# Designing a minibinder for a putative cAMP phosphodiesterase

The target is a putative bacterial cAMP phosphodiesterase.

Target sequence: MAARSLRHLIRDATLAKDDRPTVIAMHHPPFATGIAHMDALGLEGADALAQLLRQHPQVERLLCGHLHRSIQCRFGGTLASTCPSPAHQVALDLRADGPDCFVLEPPGYQLHLWHAGRLVSHTCVVGAYAGPYRFREGMC

Starting binder: MLEEIKKIARRIVRENSDIKADSIKVTPDGTVLVYDPDGNESEYDLKKVEKAVVDLGDMQLIVINDDDDF

The structures and binding effects described here may be plausible, but all are computed, not measured.

## A9L and L61Q

Does A9L with L61Q favour binding or disfavour it? The prediction disfavours it. Binder position 9 lies in the first helix and position 61 in the fifth strand. Neither the start nor the mutant docks convincingly, so contacts cannot explain the loss. The start remains the working design.

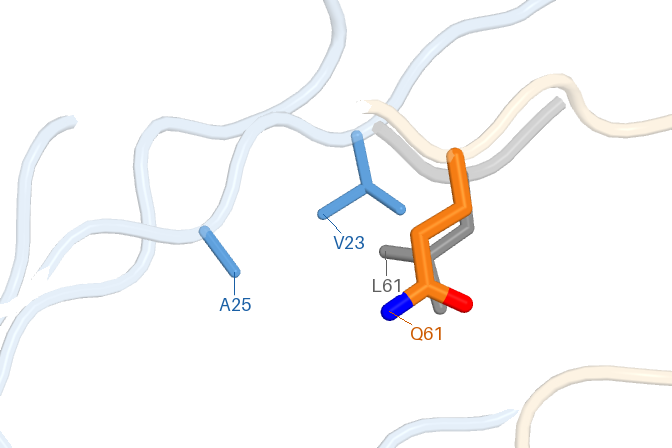
L61Q near target Val23 and Ala25, with the old side chain gray, the new one orange and target residues blue. In every panel, a dashed line is a polar contact in that particular model; the discussion ignores those that don't recur across predictions.

## L61D

After L61D, how well does the binder bind? Probably less well than before. A charge replaces a hydrophobic side chain, but the pose is still too uncertain to show why that hurts. Leu61 stays.

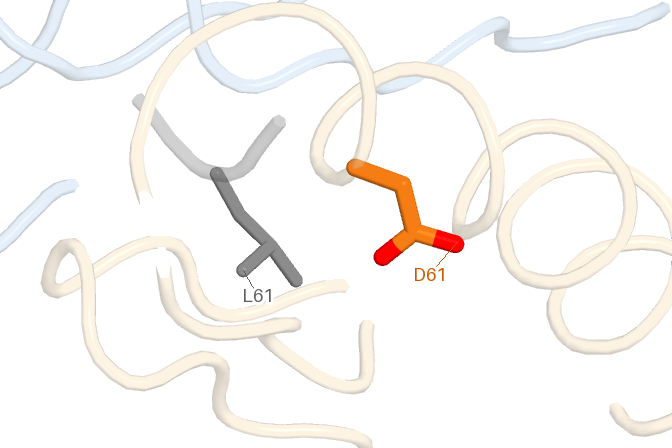
L61D, with no target residue close enough to draw.

## I62Q and V63A

Do I62Q and V63A give the target a stronger partner? No, a weaker one is predicted. Both remove branched side chains from the binder's fifth strand, which could make it less stable, though there is no reliable pose to check. Both are dropped.

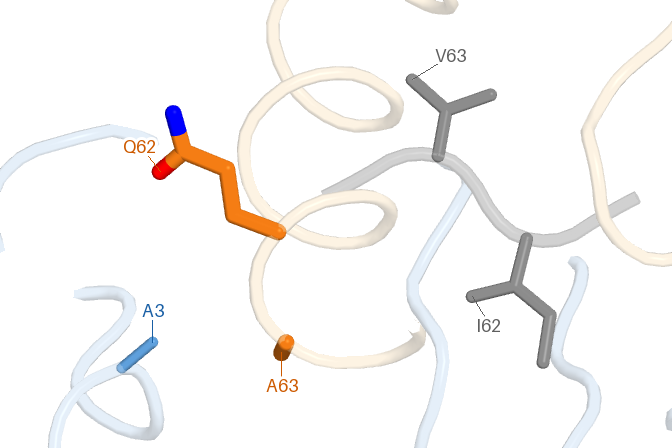
I62Q and V63A, with target Ala3.

## I8L and I12L

I8L with I12L: keep or toss? Either, as predicted binding hardly moves. These changes reshape side chains on the binder's first helix while keeping them hydrophobic, and the pose stays unresolved. The working design stands.

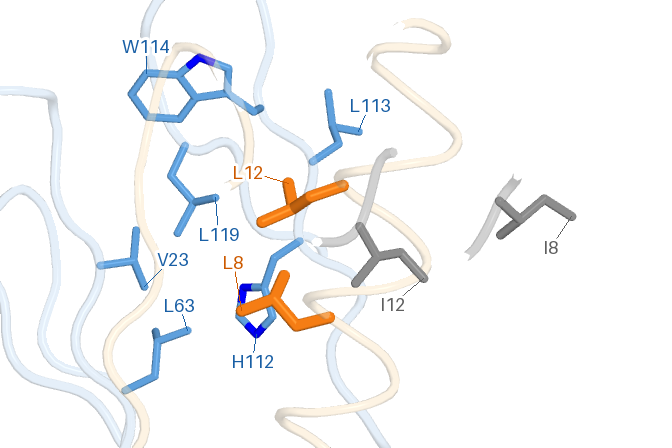
I8L and I12L, with target residues including Val23, Leu63, His112 and Trp114.

## I12D

Does I12D weaken or strengthen binding? It strengthens it in the model. The binder now adopts a credible pose, yet Asp12 makes no consistent contact with the target, so the contacts leave the gain unexplained. This mutant becomes the working design.

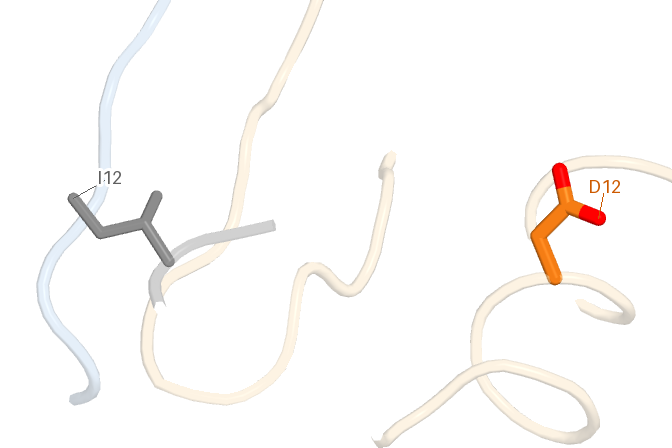
I12D, with no target residue close enough to draw.

## I62K and V63L

With I62K and V63L, does the binder hold on as well as before? No, its predicted hold is far weaker. In the working design, Ile62 rests against target Thr22 and forms backbone hydrogen bonds with target Val23 and Ala25, while binder Val63 grazes Ala25. The mutant has no dependable pose. Disrupted strand pairing is a likely cause, though neither change can be blamed alone. Both are discarded.

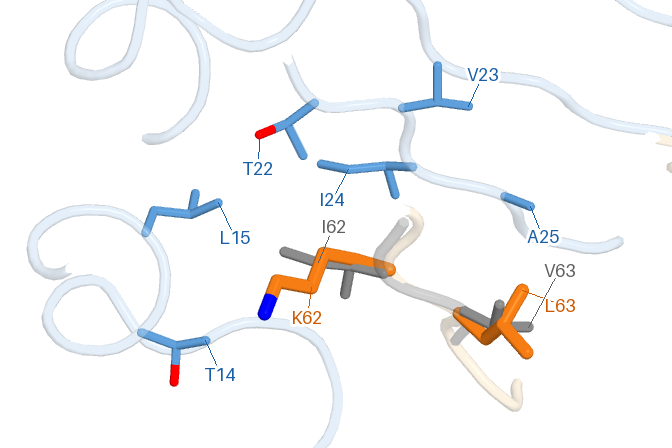
I62K and V63L, with target residues including Thr22, Val23, Ile24 and Ala25.

## L61W

Is binding favoured or disfavoured by L61W? Disfavoured, according to the model. Leu61 lies against target Val23, and tryptophan additionally reaches target Ala25, Leu63 and His112. However, the pose shifts and binder Asp66 loses touch with target Leu6. The large ring may fit only by displacing the binder. Leu61 is retained.

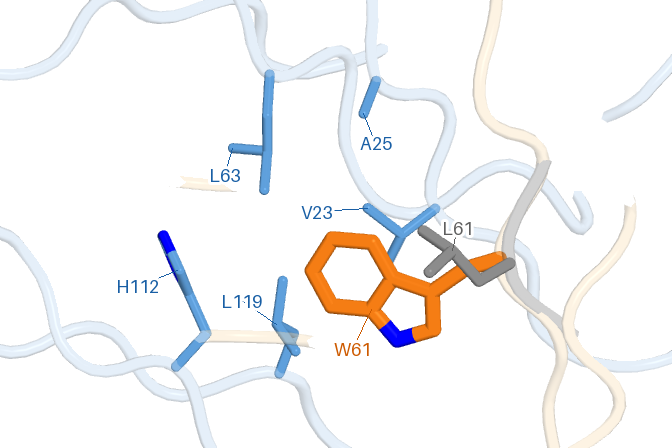
L61W, with target Val23, Ala25, Leu63, His112 and Leu119.

## D55P and I64L

How well does the binder bind after D55P and I64L? Probably far less well. Asp55, in the binder's fourth strand, forms a salt bridge with target Arg20. Binder Ile64 nestles against target Leu6, Leu9, Ile10 and Met26, and pairs its backbone with Ala25. Proline removes the charge and suits strands poorly, while leucine alters the fit. Either could explain why the mutant no longer docks reliably, and neither is kept.

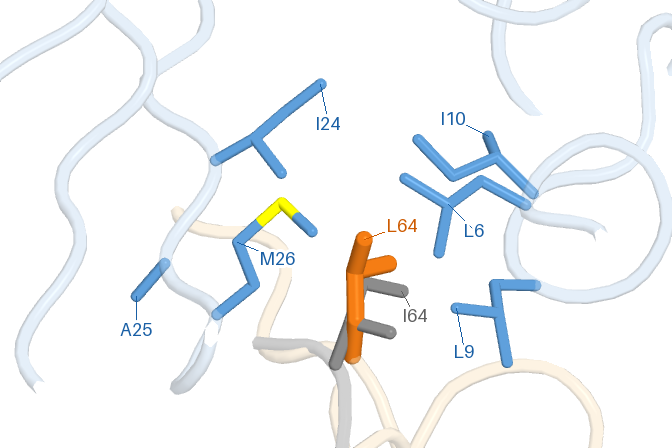
I64L, with target residues including Leu6, Leu9, Ile10 and Met26.

## Q60D

Does Q60D make a stronger partner than the working design? No, a much weaker one is expected. Gln60, in the binder's fifth strand, touches target Asp18, hydrogen-bonds to Thr22 and makes backbone bonds with Pro21 and Val23. The mutant loses its defined pose, plausibly because aspartate is shorter and brings a negative charge close to Asp18. Gln60 stays.

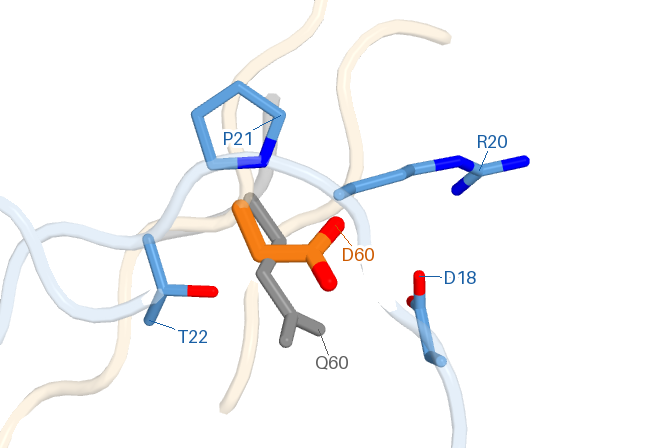
Q60D, with target Asp18, Arg20, Pro21 and Thr22.

## D22V and V26T

Should D22V with V26T be kept or tossed? Kept, since predicted binding improves greatly. Neither position, both in the binder's first strand, previously had a lasting target contact. Now the pose shifts: Val22 forms a backbone hydrogen bond with target Trp114, and Thr26 brushes target Leu63, Cys83, Tyr109, Gln110 and His112.

The binder's first helix also engages, with Ile5 against target Pro86, Ile8 against target Tyr109 and Asp12 hydrogen-bonded to that tyrosine. Binder Glu50 leaves target Leu9. Valine and threonine both suit strands and may encourage the new pairing, but their shares of the gain cannot be separated. This is the new working design.

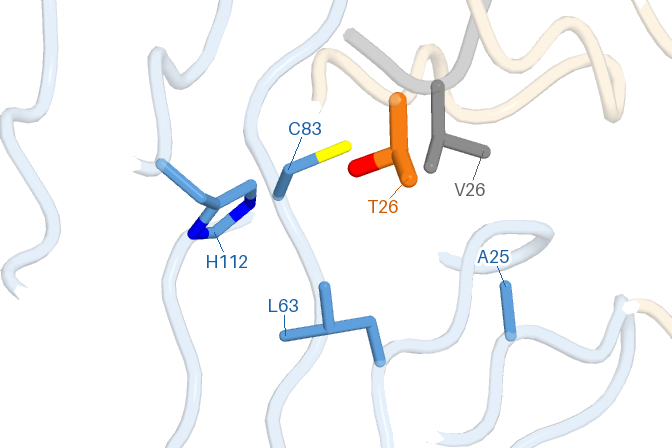
V26T, with target Ala25, Leu63, Cys83 and His112.

## L56P

Is binding weakened or strengthened by L56P? Weakened, the prediction says. Leu56, in a binder loop, only skims target Arg20, and proline loses even that. The binder's first strand gains contacts, but its Val53 parts from target Thr14. Proline may constrain the loop unfavourably, and it is dropped.

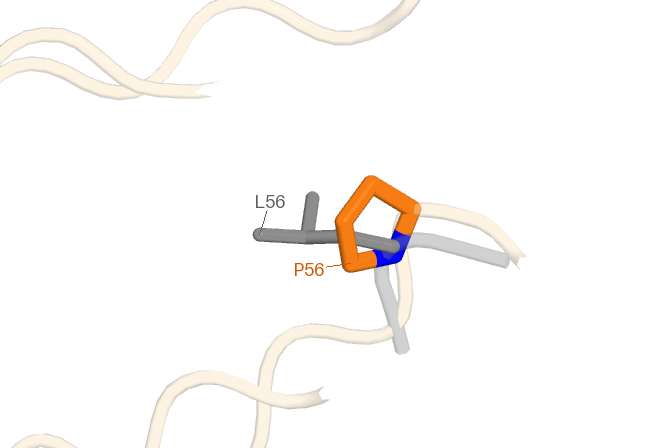
L56P, with no target residue close enough to draw.

## K25F

Does the K25F mutant still hold the target as well? Yes, and even better in the model. Lys25, in the binder's first strand, lies against target Tyr109 and Leu111, a surface that should welcome an aromatic ring. Yet Phe25 shows no persistent contact in this prediction, so that explanation is unconfirmed. K25F joins the working design.

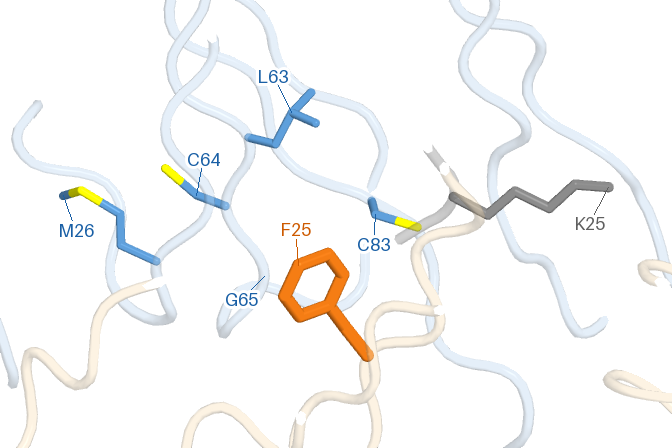
K25F, with target Met26, Leu63, Cys64, Gly65 and Cys83.

## S23Q

Does S23Q favour binding or disfavour it? Neither, the model suggests. Binder Ser23 just reaches target His112, whereas glutamine lies across Leu111 and Leu113. Binder Asp68 also meets target Met1. A polar amide may gain little from covering leucines, and Ser23 stays.

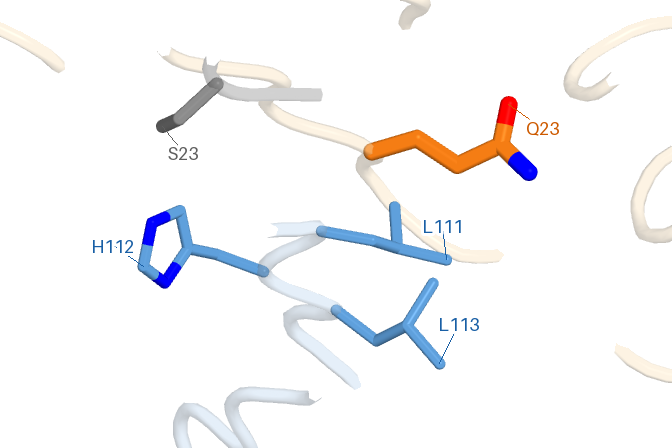
S23Q, with target Leu111, His112 and Leu113.

## P28W

After P28W, how well does the binder bind? Probably about as well as before. Pro28, in a binder loop, lightly touches target His27. Tryptophan finds no regular partner, although binder Thr27 picks up target His68. The extra bulk seems to go unused, so Pro28 remains.

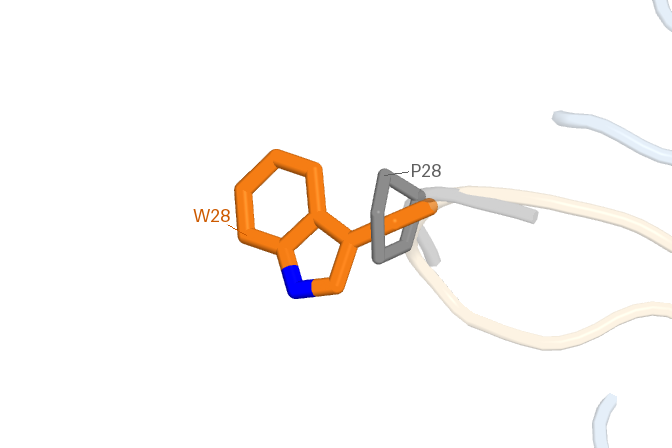
P28W, with no target residue close enough to draw.

## I19L and S23Y

Do I19L and S23Y offer the target a stronger partner? Yes, a stronger one is predicted. Ile19, in a binder loop, has no stable target contact, but leucine there reaches target Leu113. Binder Tyr23 trades serine's faint contact with target His112 for Leu111 and Leu113. Its ring may cover these leucines better than glutamine does, although I19L could equally supply the gain. Both enter the working design.

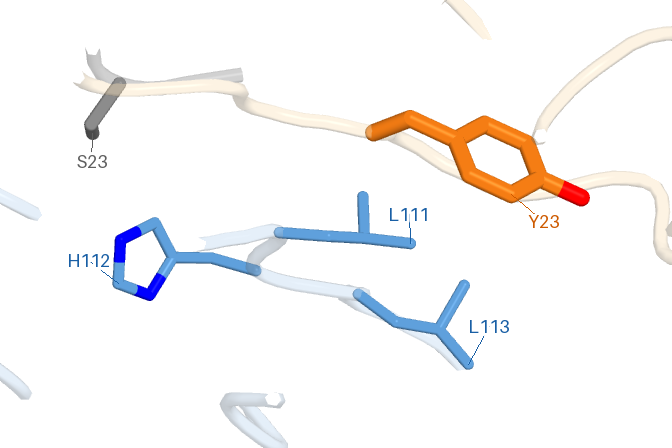
S23Y, with target Leu111, His112 and Leu113.

## D58Y

D58Y: keep or toss? Toss, as computed binding worsens. Asp58, in a binder loop, both touches target Trp114 and hydrogen-bonds to it, while tyrosine only touches it. Despite some new contacts elsewhere, binder Ile8 loses target Tyr109 and Val126, and binder Asp12 loses its bond to Tyr109. The missing hydrogen bonds may account for the decline.

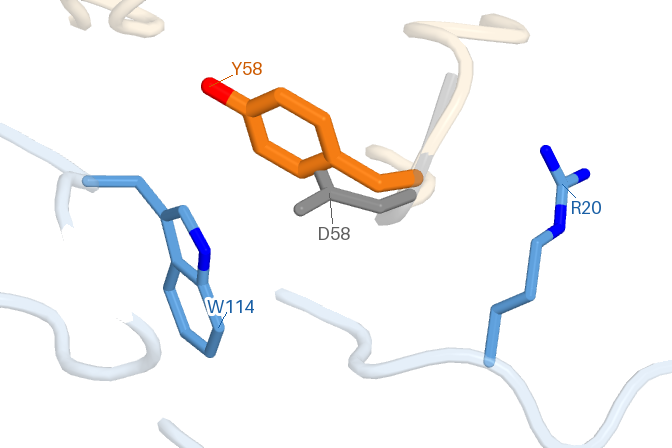
D58Y, with target Arg20 and Trp114.

## T27V and Q60R

Do T27V and Q60R weaken or strengthen binding? Neither; predicted binding is steady. Binder Val27 meets target Pro86 just as threonine does. Arg60 preserves glutamine's contacts, adding a salt bridge to target Asp18 and hydrogen bonds to the backbone of target Thr14 and Asp18. These may merely repay the cost of shedding water, or T27V may offset them. Neither change is adopted.

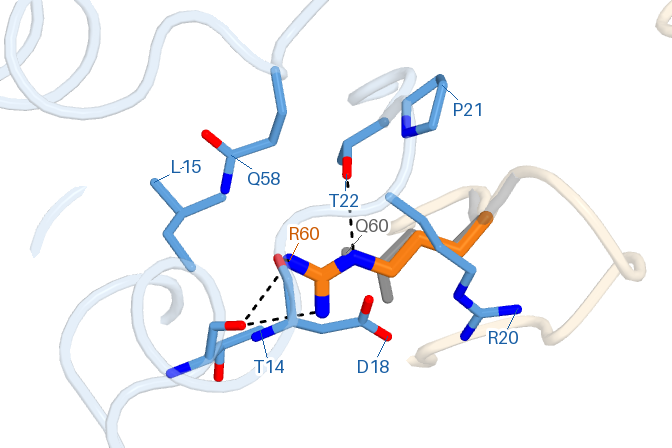
Q60R, with target residues including Thr14, Asp18, Pro21 and Thr22.

## F25Y

With F25Y, does the binder hold on as well as before? Yes, about as well by prediction. In the working design, Phe25 now lies against target Tyr109 and Leu111, and tyrosine does likewise. Nearby contacts reshuffle: binder Ile5 gains target Tyr109 while binder Asp12 loses its bond to it. The hydroxyl appears to add nothing overall, so Phe25 stays.

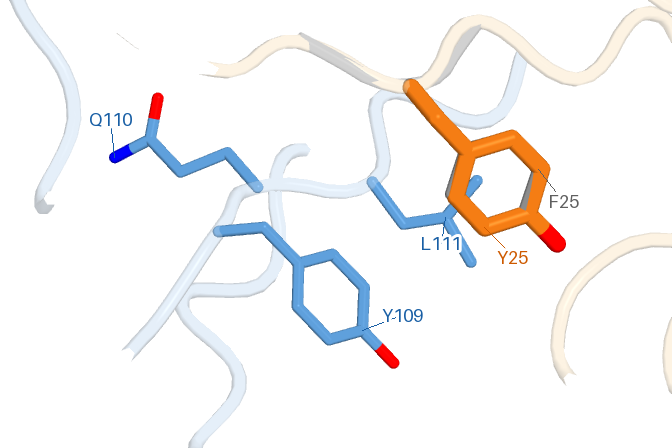
F25Y, with target Tyr109, Gln110 and Leu111.

## The final design

The best design carries I12D, I19L, D22V, S23Y, K25F and V26T. It has a confidently modelled interface and is predicted to bind far better than the start.

Final binder: MLEEIKKIARRDVRENSDLKAVYIFTTPDGTVLVYDPDGNESEYDLKKVEKAVVDLGDMQLIVINDDDDF

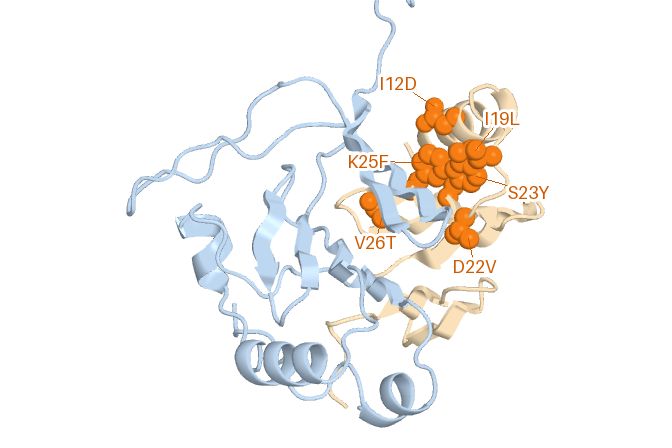
The final complex, with the target pale blue, the binder pale orange and side chains that differ from the start as orange spheres.

## What this target wants

The predictions favour a binder that pairs its backbone with two target strands. Binder Gln60, Ile62 and Ile64 follow target Pro21 to Ala25, while binder Val22, Ile24 and Thr26 follow target Trp114, His112 and Gln110. Branched, strand-forming side chains suit both stretches, with a long polar residue at 60 and a moderately sized hydrophobic one at 61.

Aromatic rings at binder positions 23 and 25, together with Leu19, cover target Tyr109, Leu111 and Leu113. The favoured polar contacts join binder Asp12 to target Tyr109, binder Asp55 to target Arg20 and binder Asp58 to target Trp114.

The predictions argue against aspartate at binder position 60, aspartate or tryptophan at 61, proline at 56 and tyrosine at 58. Positions 55 and 62 to 64 are best left alone, though that evidence comes only from paired changes. Added contacts alone do not ensure better predicted binding.